Fitting a nanobody to a greasy helical surface

A single alanine lies at the heart of this binding site, offering only a methyl group, yet three side chains of the starting nanobody rest on it. It belongs to the target, a putative membrane protein from Actinomadura, possibly just one domain of it.

Target sequence: MPLLRTGGLLLAATGAAHFVAPKMFESISKAGFPNDTETWIRRNGATELALGLGMTFARTRKAALVGTGVYTAWLGARVAYHRQNAA

Starting nanobody: QVQLVESGGGSVQAGGSLRLSCAASGSTSDISILGWFRQAPGKEREGVAALLIKLGLPYYANSVKGRFTVSLDNAKNTVYLQMNSLKPEDTALYYCAALTVRVYEDGSFRITVYWGQGTQVTVSA

Structure prediction before any mutation:
């Protein structure tokens, strides 16, 4: 599946970018992780790297897709929670 | 291997514009992200702008949003950085960077960042 392999490589690259240029992720990461933001940049970078690589292999692709869905939902929930409580 | 060649640097007065180019050659199909970094004297290297190649999604540091635009010519494997409303604080050596991800049949992977040699941008007050 070339689209899932390509998406996996892009997600893995995005994950790796967290370690190459962590400061570029500070503003976006504070939206969901206002406390310990630098630690969460590394955690989320590692998570995205693993999920992205998992999508590139047929054996792990289904698990990685499920994991990406769960991860994305969790990110959305954290952003929504912190937006509501930012007042 | 990926080679990156920057061009378009120079001197300009504050308020002016410059356009940087970064031509990628070699194994360019493995490039996932092309981006720009800069380093001013006495400061750490910082990310300026980046582009997810296949999606065309740009990303900008807060200090340059609204002034700088990153774009790609896919046919030439060349990323551009249009720098408008330049300030003396933008004075730096600007580097192009390419983040590559390669995945092998045996389940191994390799992530490599390639750097250009840099092009100087000087903004006079």

Numbering runs sequentially along each chain, with no antibody scheme. All structures and binding changes here are computed predictions, not measurements.

That alanine is the target's A13, covered by the binder's I33 in CDR1 and L99 and V101 in CDR3. Around it lie mostly helical, nonpolar residues. Each design makes substitutions in the baseline, the best binder so far.

Problem: Were the binder to carry S32N in CDR1 and Y59V in CDR2, how would it fare against the baseline?

Solution: Better, the prediction says. S32 only grazes the target's L9, L10 and A13, whereas N32 settles against A13. V59 packs on the target's M24, which the tyrosine merely skimmed. Either closer fit could be responsible, and both substitutions enter the baseline.

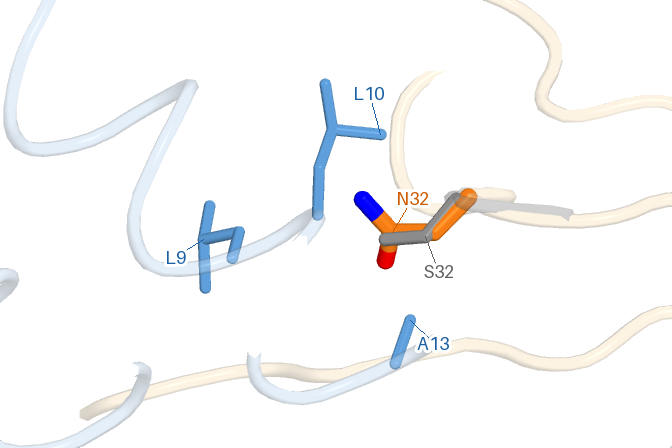
S32N beside the target's L9, L10 and A13, with the old side chain gray, the new one orange and target residues blue. Throughout, dashed lines are the polar contacts of just the one model drawn; the discussion ignores those that don't recur across predictions.

Problem: Does the N32W variant bind the target more tightly than the baseline?

Solution: No, it is predicted to bind far less tightly. N32 sits against the target's A13, but with tryptophan no reliable complex emerges. The bulky indole may not fit so close to the helix. N32 stays.

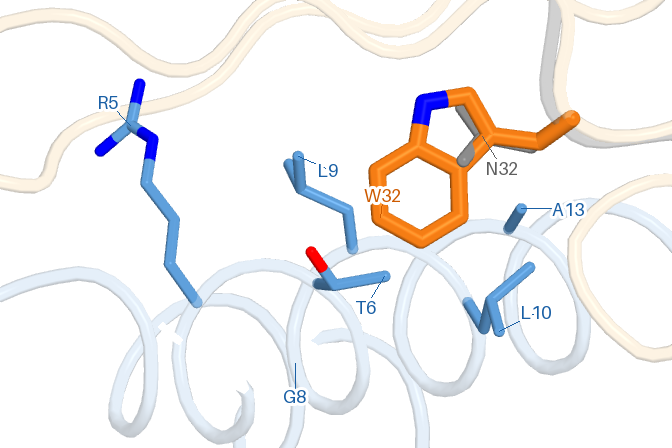
N32W overlaid on the baseline pose, near the target's L9, L10 and A13.

Problem: Could L99I and V113I, both in CDR3, weaken the interaction?

Solution: Yes, a large loss is predicted. L99 spans the target's A13, A16 and A17, while V113 just brushes V20. The variant has no dependable pose. Isoleucine branches nearer the backbone than leucine and may suit the flat alanine patch poorly, though V113I could also be responsible. Neither is kept.

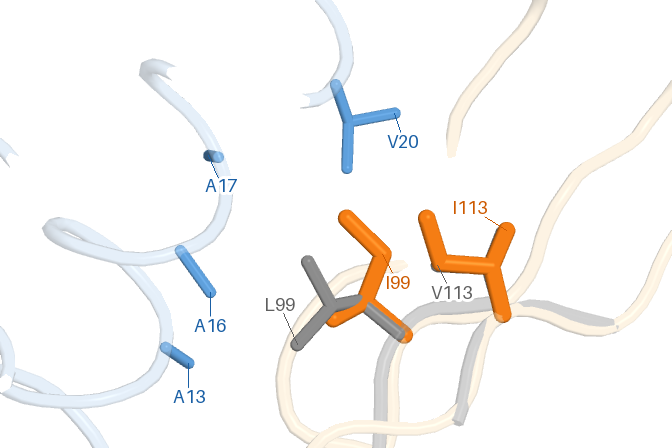
L99I and V113I overlaid on the baseline pose, by the target's A13, A16, A17 and V20.

Problem: Is it true that N32T would leave binding unaffected?

Solution: No, predicted binding drops sharply. N32's packing on the target's A13 gives way to an uncertain placement of the binder. Threonine is small, so bulk alone cannot explain this position; perhaps its branched shape is awkward here. The baseline stands.

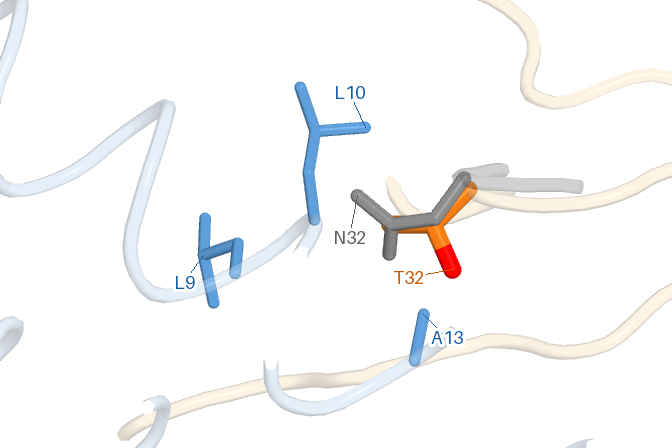
N32T beside the target's L9, L10 and A13.

Problem: If L99V and S108L in CDR3 were the only differences from the baseline, would binding remain the same?

Solution: No, it is expected to decrease greatly. L99 covers three target alanines, S108 hardly reaches the target's F57, and the variant cannot be placed with confidence. Valine may be too short for that patch, but its effect is not separated from that of S108L. Both are dropped.

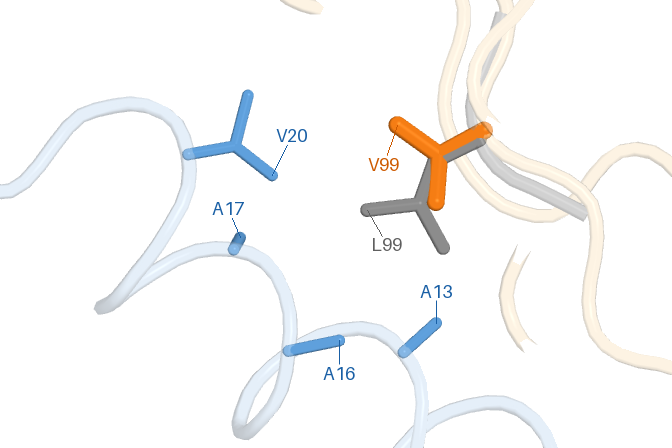
L99V overlaid on the baseline pose, facing the target's A13, A16, A17 and V20.

Problem: Were CDR3 to carry V101W and F109L, how would the binder fare?

Solution: Likely far worse than the baseline. V101 nestles against the target's L9 and A13, and F109 lies on L53. With one enlarged and the other stripped of its ring, no convincing pose remains. Crowding or lost coverage could be to blame, and neither substitution is kept.

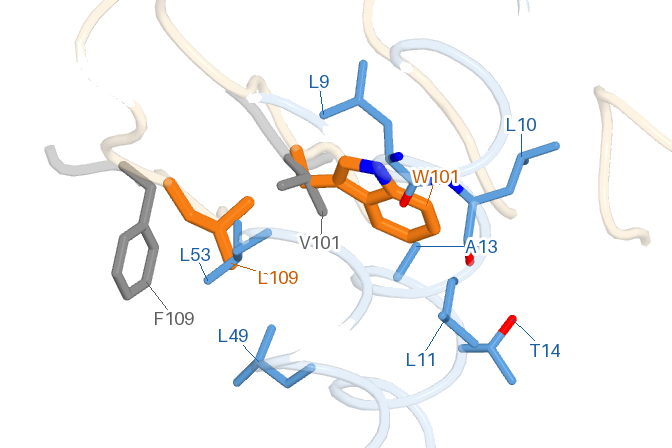
V101W and F109L overlaid on the baseline pose, near the target's L9, A13 and L53.

Problem: Does the variant with I33N and L99V bind more tightly?

Solution: No, its computed binding is far weaker. Both original residues pack on the target's A13, and the variant's pose is unresolved. Making one polar and the other shorter plausibly strips away the alanine's hydrophobic cover. The baseline is unchanged.

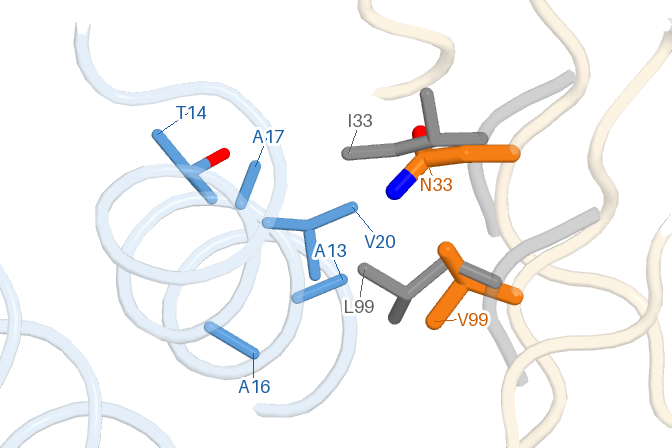
I33N and L99V overlaid on the baseline pose, around the target's A13, A16 and A17.

Problem: Could V59W and F109M weaken the interaction?

Solution: Yes, they likely weaken it greatly. The binder's V59 rests on the target's M24 and F109 on L53, but the variant finds no trustworthy arrangement. Tryptophan may be too broad, or flexible methionine a poor stand-in for a flat ring. Neither carries forward.

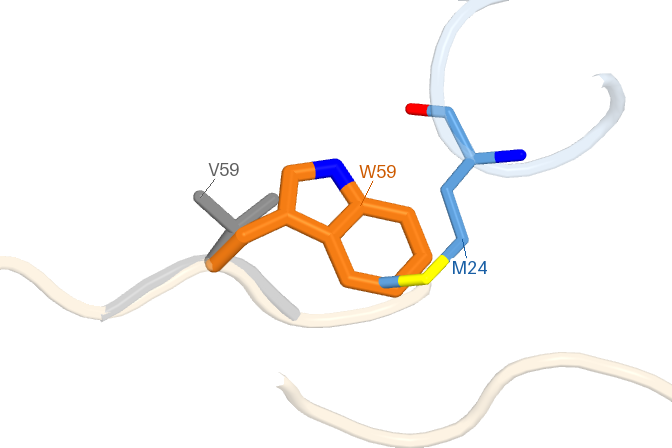
V59W overlaid on the baseline pose, next to the target's M24.

Problem: Is it true that G107N and F109G in CDR3 would leave binding unaffected?

Solution: No, modelled binding falls steeply. G107 only skims the target's F57, while F109 covers L53; afterwards the docking is uncertain. Glycine removes that cover and may loosen the loop, although G107N could contribute. Both are discarded.

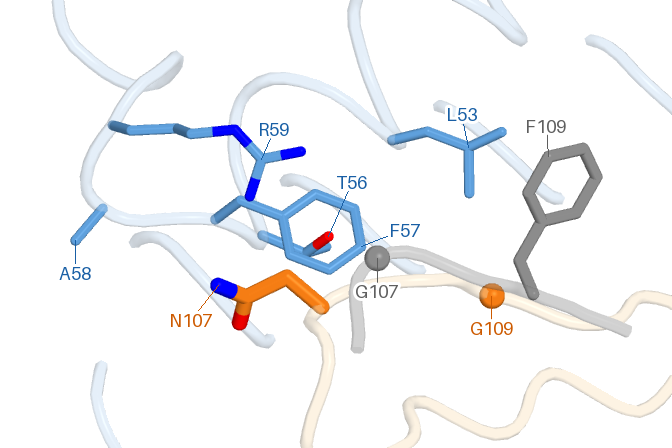
G107N and F109G overlaid on the baseline pose, near the target's L53, F57 and R59.

Problem: If A50G in CDR2 and F109Y were the only differences, would binding remain the same?

Solution: Yes, it is predicted to stay about the same. Position 50 makes glancing contact with the target's M24 either way, and Y109 packs on L53 as phenylalanine does. Keeping the aromatic ring seems to preserve the fit. With no clear gain, the baseline stays.

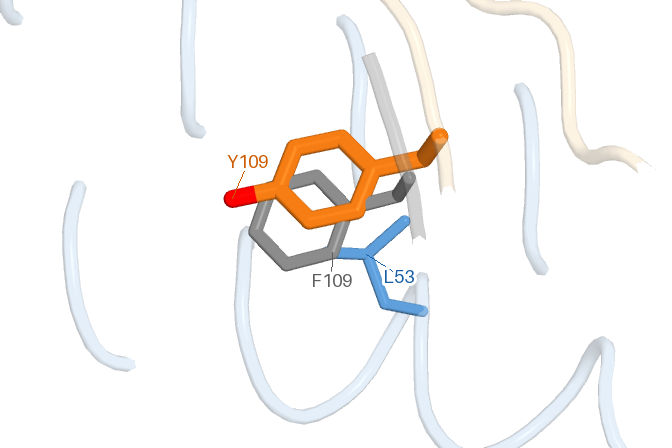
F109Y against the target's L53.

Problem: Were the binder to carry F109L alone, how would it fare?

Solution: Far worse, by prediction. The ring that lies on the target's L53 is gone, and so is any reliable pose. This substitution suffices for a large loss, which suggests that the position needs a broad aromatic face beyond simple greasiness. F109 stays.

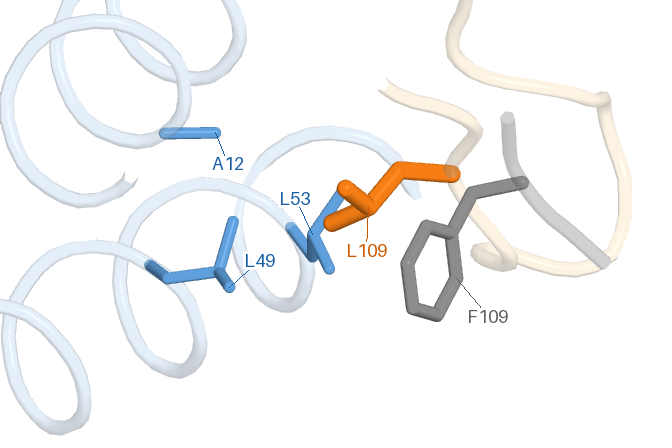
F109L overlaid on the baseline pose, by the target's A12, L49 and L53.

Problem: Does the G107E variant bind more tightly?

Solution: Yes, it is predicted to bind far more tightly. Where glycine scarcely meets the target's F57, E107 packs on it and forms a salt bridge with the target's R59. Glutamate likely suits this spot because its carbon stem can lie on the ring while its negative tip reaches the arginine. G107E joins the baseline.

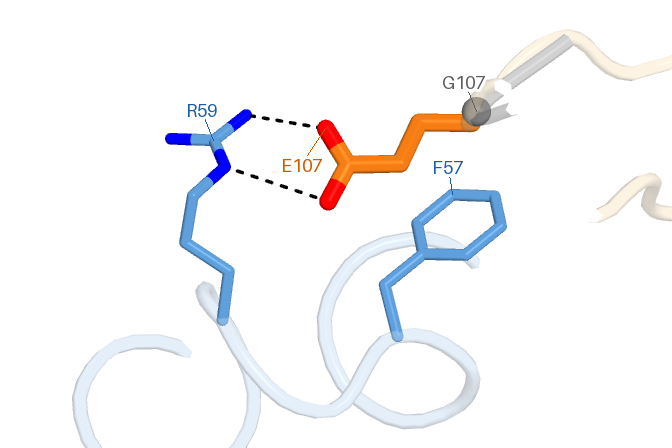
G107E with the target's F57 and R59.

Problem: Could L55I in CDR2 weaken the interaction?

Solution: Unlikely; predicted binding stays similar. Isoleucine packs on the target's L10 as leucine does, although the binder's V101 loses its contact with A12. This spot appears to accept either branching pattern. The baseline keeps L55.

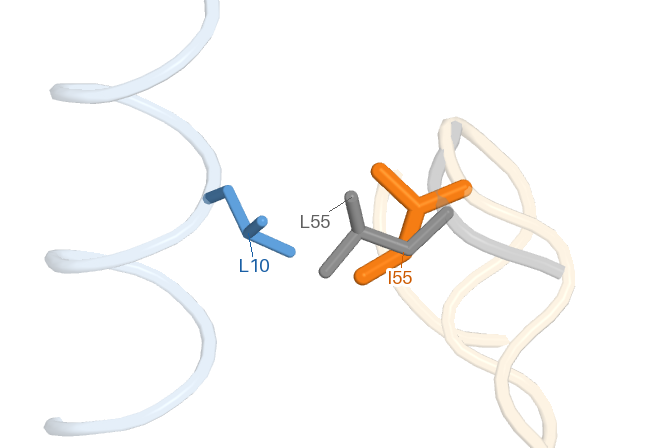
L55I against the target's L10.

Problem: Is it true that I33M and L99W would leave binding unaffected?

Solution: No, a large drop is predicted. M33 trades the target's A13 for A17, and W99 leaves A13 and A16 to lie on A17 and V20. Elsewhere, the binder's N32 gains L9, A50 gains M24 and K65 hydrogen-bonds to S27, while L55 loses L10 and V103 loses L9. The longer side chains seem to shift the binder, and the new contacts do not compensate. Neither substitution is kept.

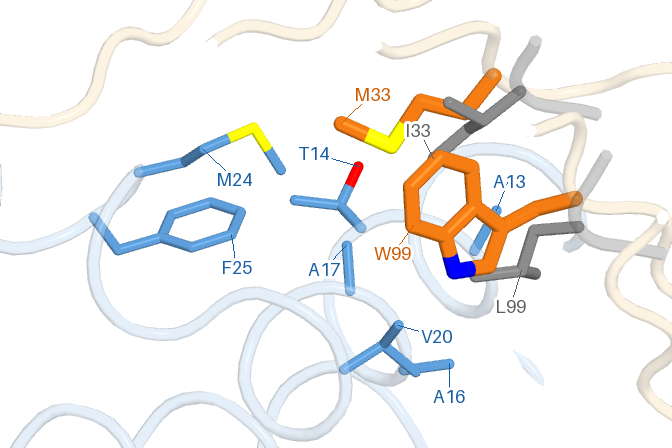
I33M and L99W near the target's A13, A16, A17 and V20.

Problem: If L99A and V101I were the only differences, would binding remain the same?

Solution: No, it is expected to fall a long way. L99 covers the target's A13, A16 and A17, and V101 covers L9, A12 and A13; the variant has no credible pose. Alanine may leave a gap, or isoleucine may crowd the helix. The baseline holds.

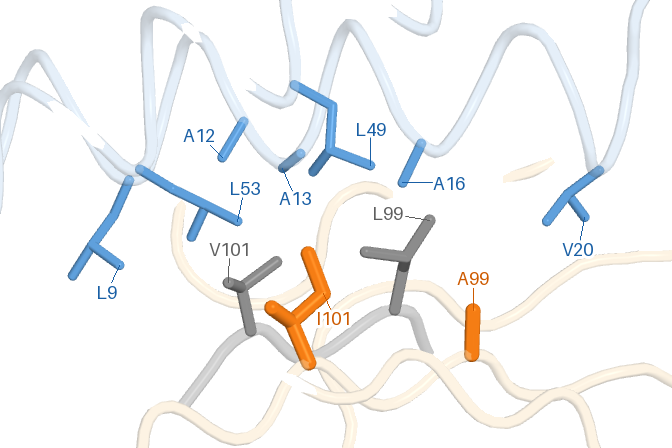
L99A and V101I overlaid on the baseline pose, near the target's L9, A12, A13 and A16.

Problem: Were CDR2 to carry L52W and V59Y, how would the binder fare?

Solution: Likely better than the baseline. L52 packs on the target's L10, whereas W52 packs on T14 and hydrogen-bonds to it. V59 only brushes M24 in the current baseline, while the restored tyrosine packs there and hydrogen-bonds to its backbone. Each ring brings a polar group along with its nonpolar surface, so either may help. Both are kept.

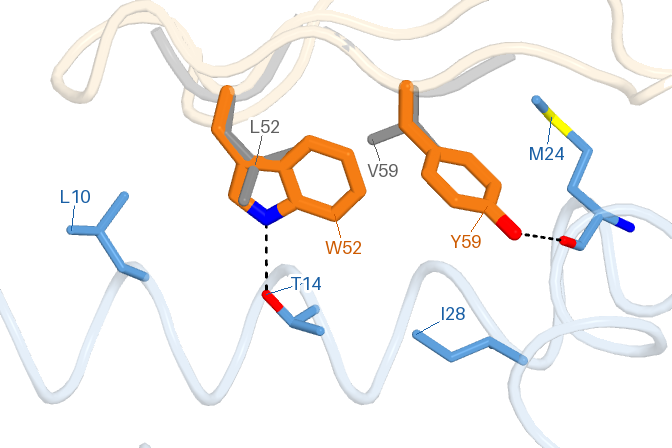
L52W and V59Y with the target's L10, T14, M24 and I28.

This design is the best overall, with a confidently modelled interface and far better predicted binding than the start. Its net substitutions are S32N, L52W and G107E.

Final nanobody: QVQLVESGGGSVQAGGSLRLSCAASGSTSDINILGWFRQAPGKEREGVAALWIKLGLPYYANSVKGRFTVSLDNAKNTVYLQMNSLKPEDTALYYCAALTVRVYEDESFRITVYWGQGTQVTVSA

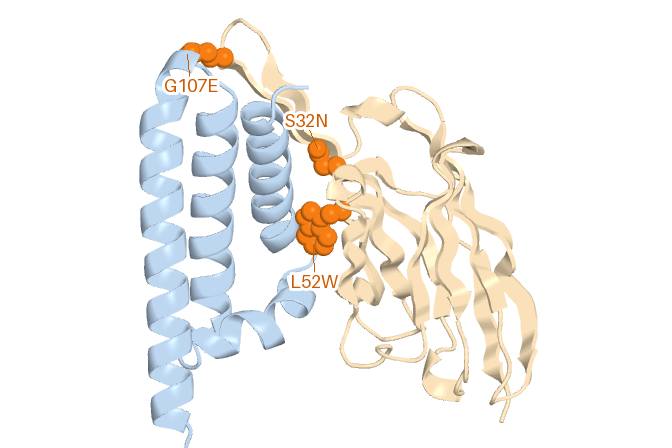
The final complex, with the target pale blue, the binder pale orange and side chains that differ from the start as orange spheres.

The predictions favor a snug aliphatic cover for the target's alanine patch, supplied by the binder's I33, L99 and V101, with N32 alongside. They favor an aromatic ring at binder position 109 over the target's L53, and glutamate at 107 to meet F57 and R59. W52 and Y59 together add hydrogen bonds at the target's T14 and M24, while leucine or isoleucine at 55 serves for L10. The binder's F37, V103 and I111 complete the packing, and N62 hydrogen-bonds to the target's S27.

They disfavor tryptophan or threonine at binder position 32 and losing the ring at 109. Replacing L99 also looks risky: every design that does so fares far worse in prediction, though each carries a second substitution.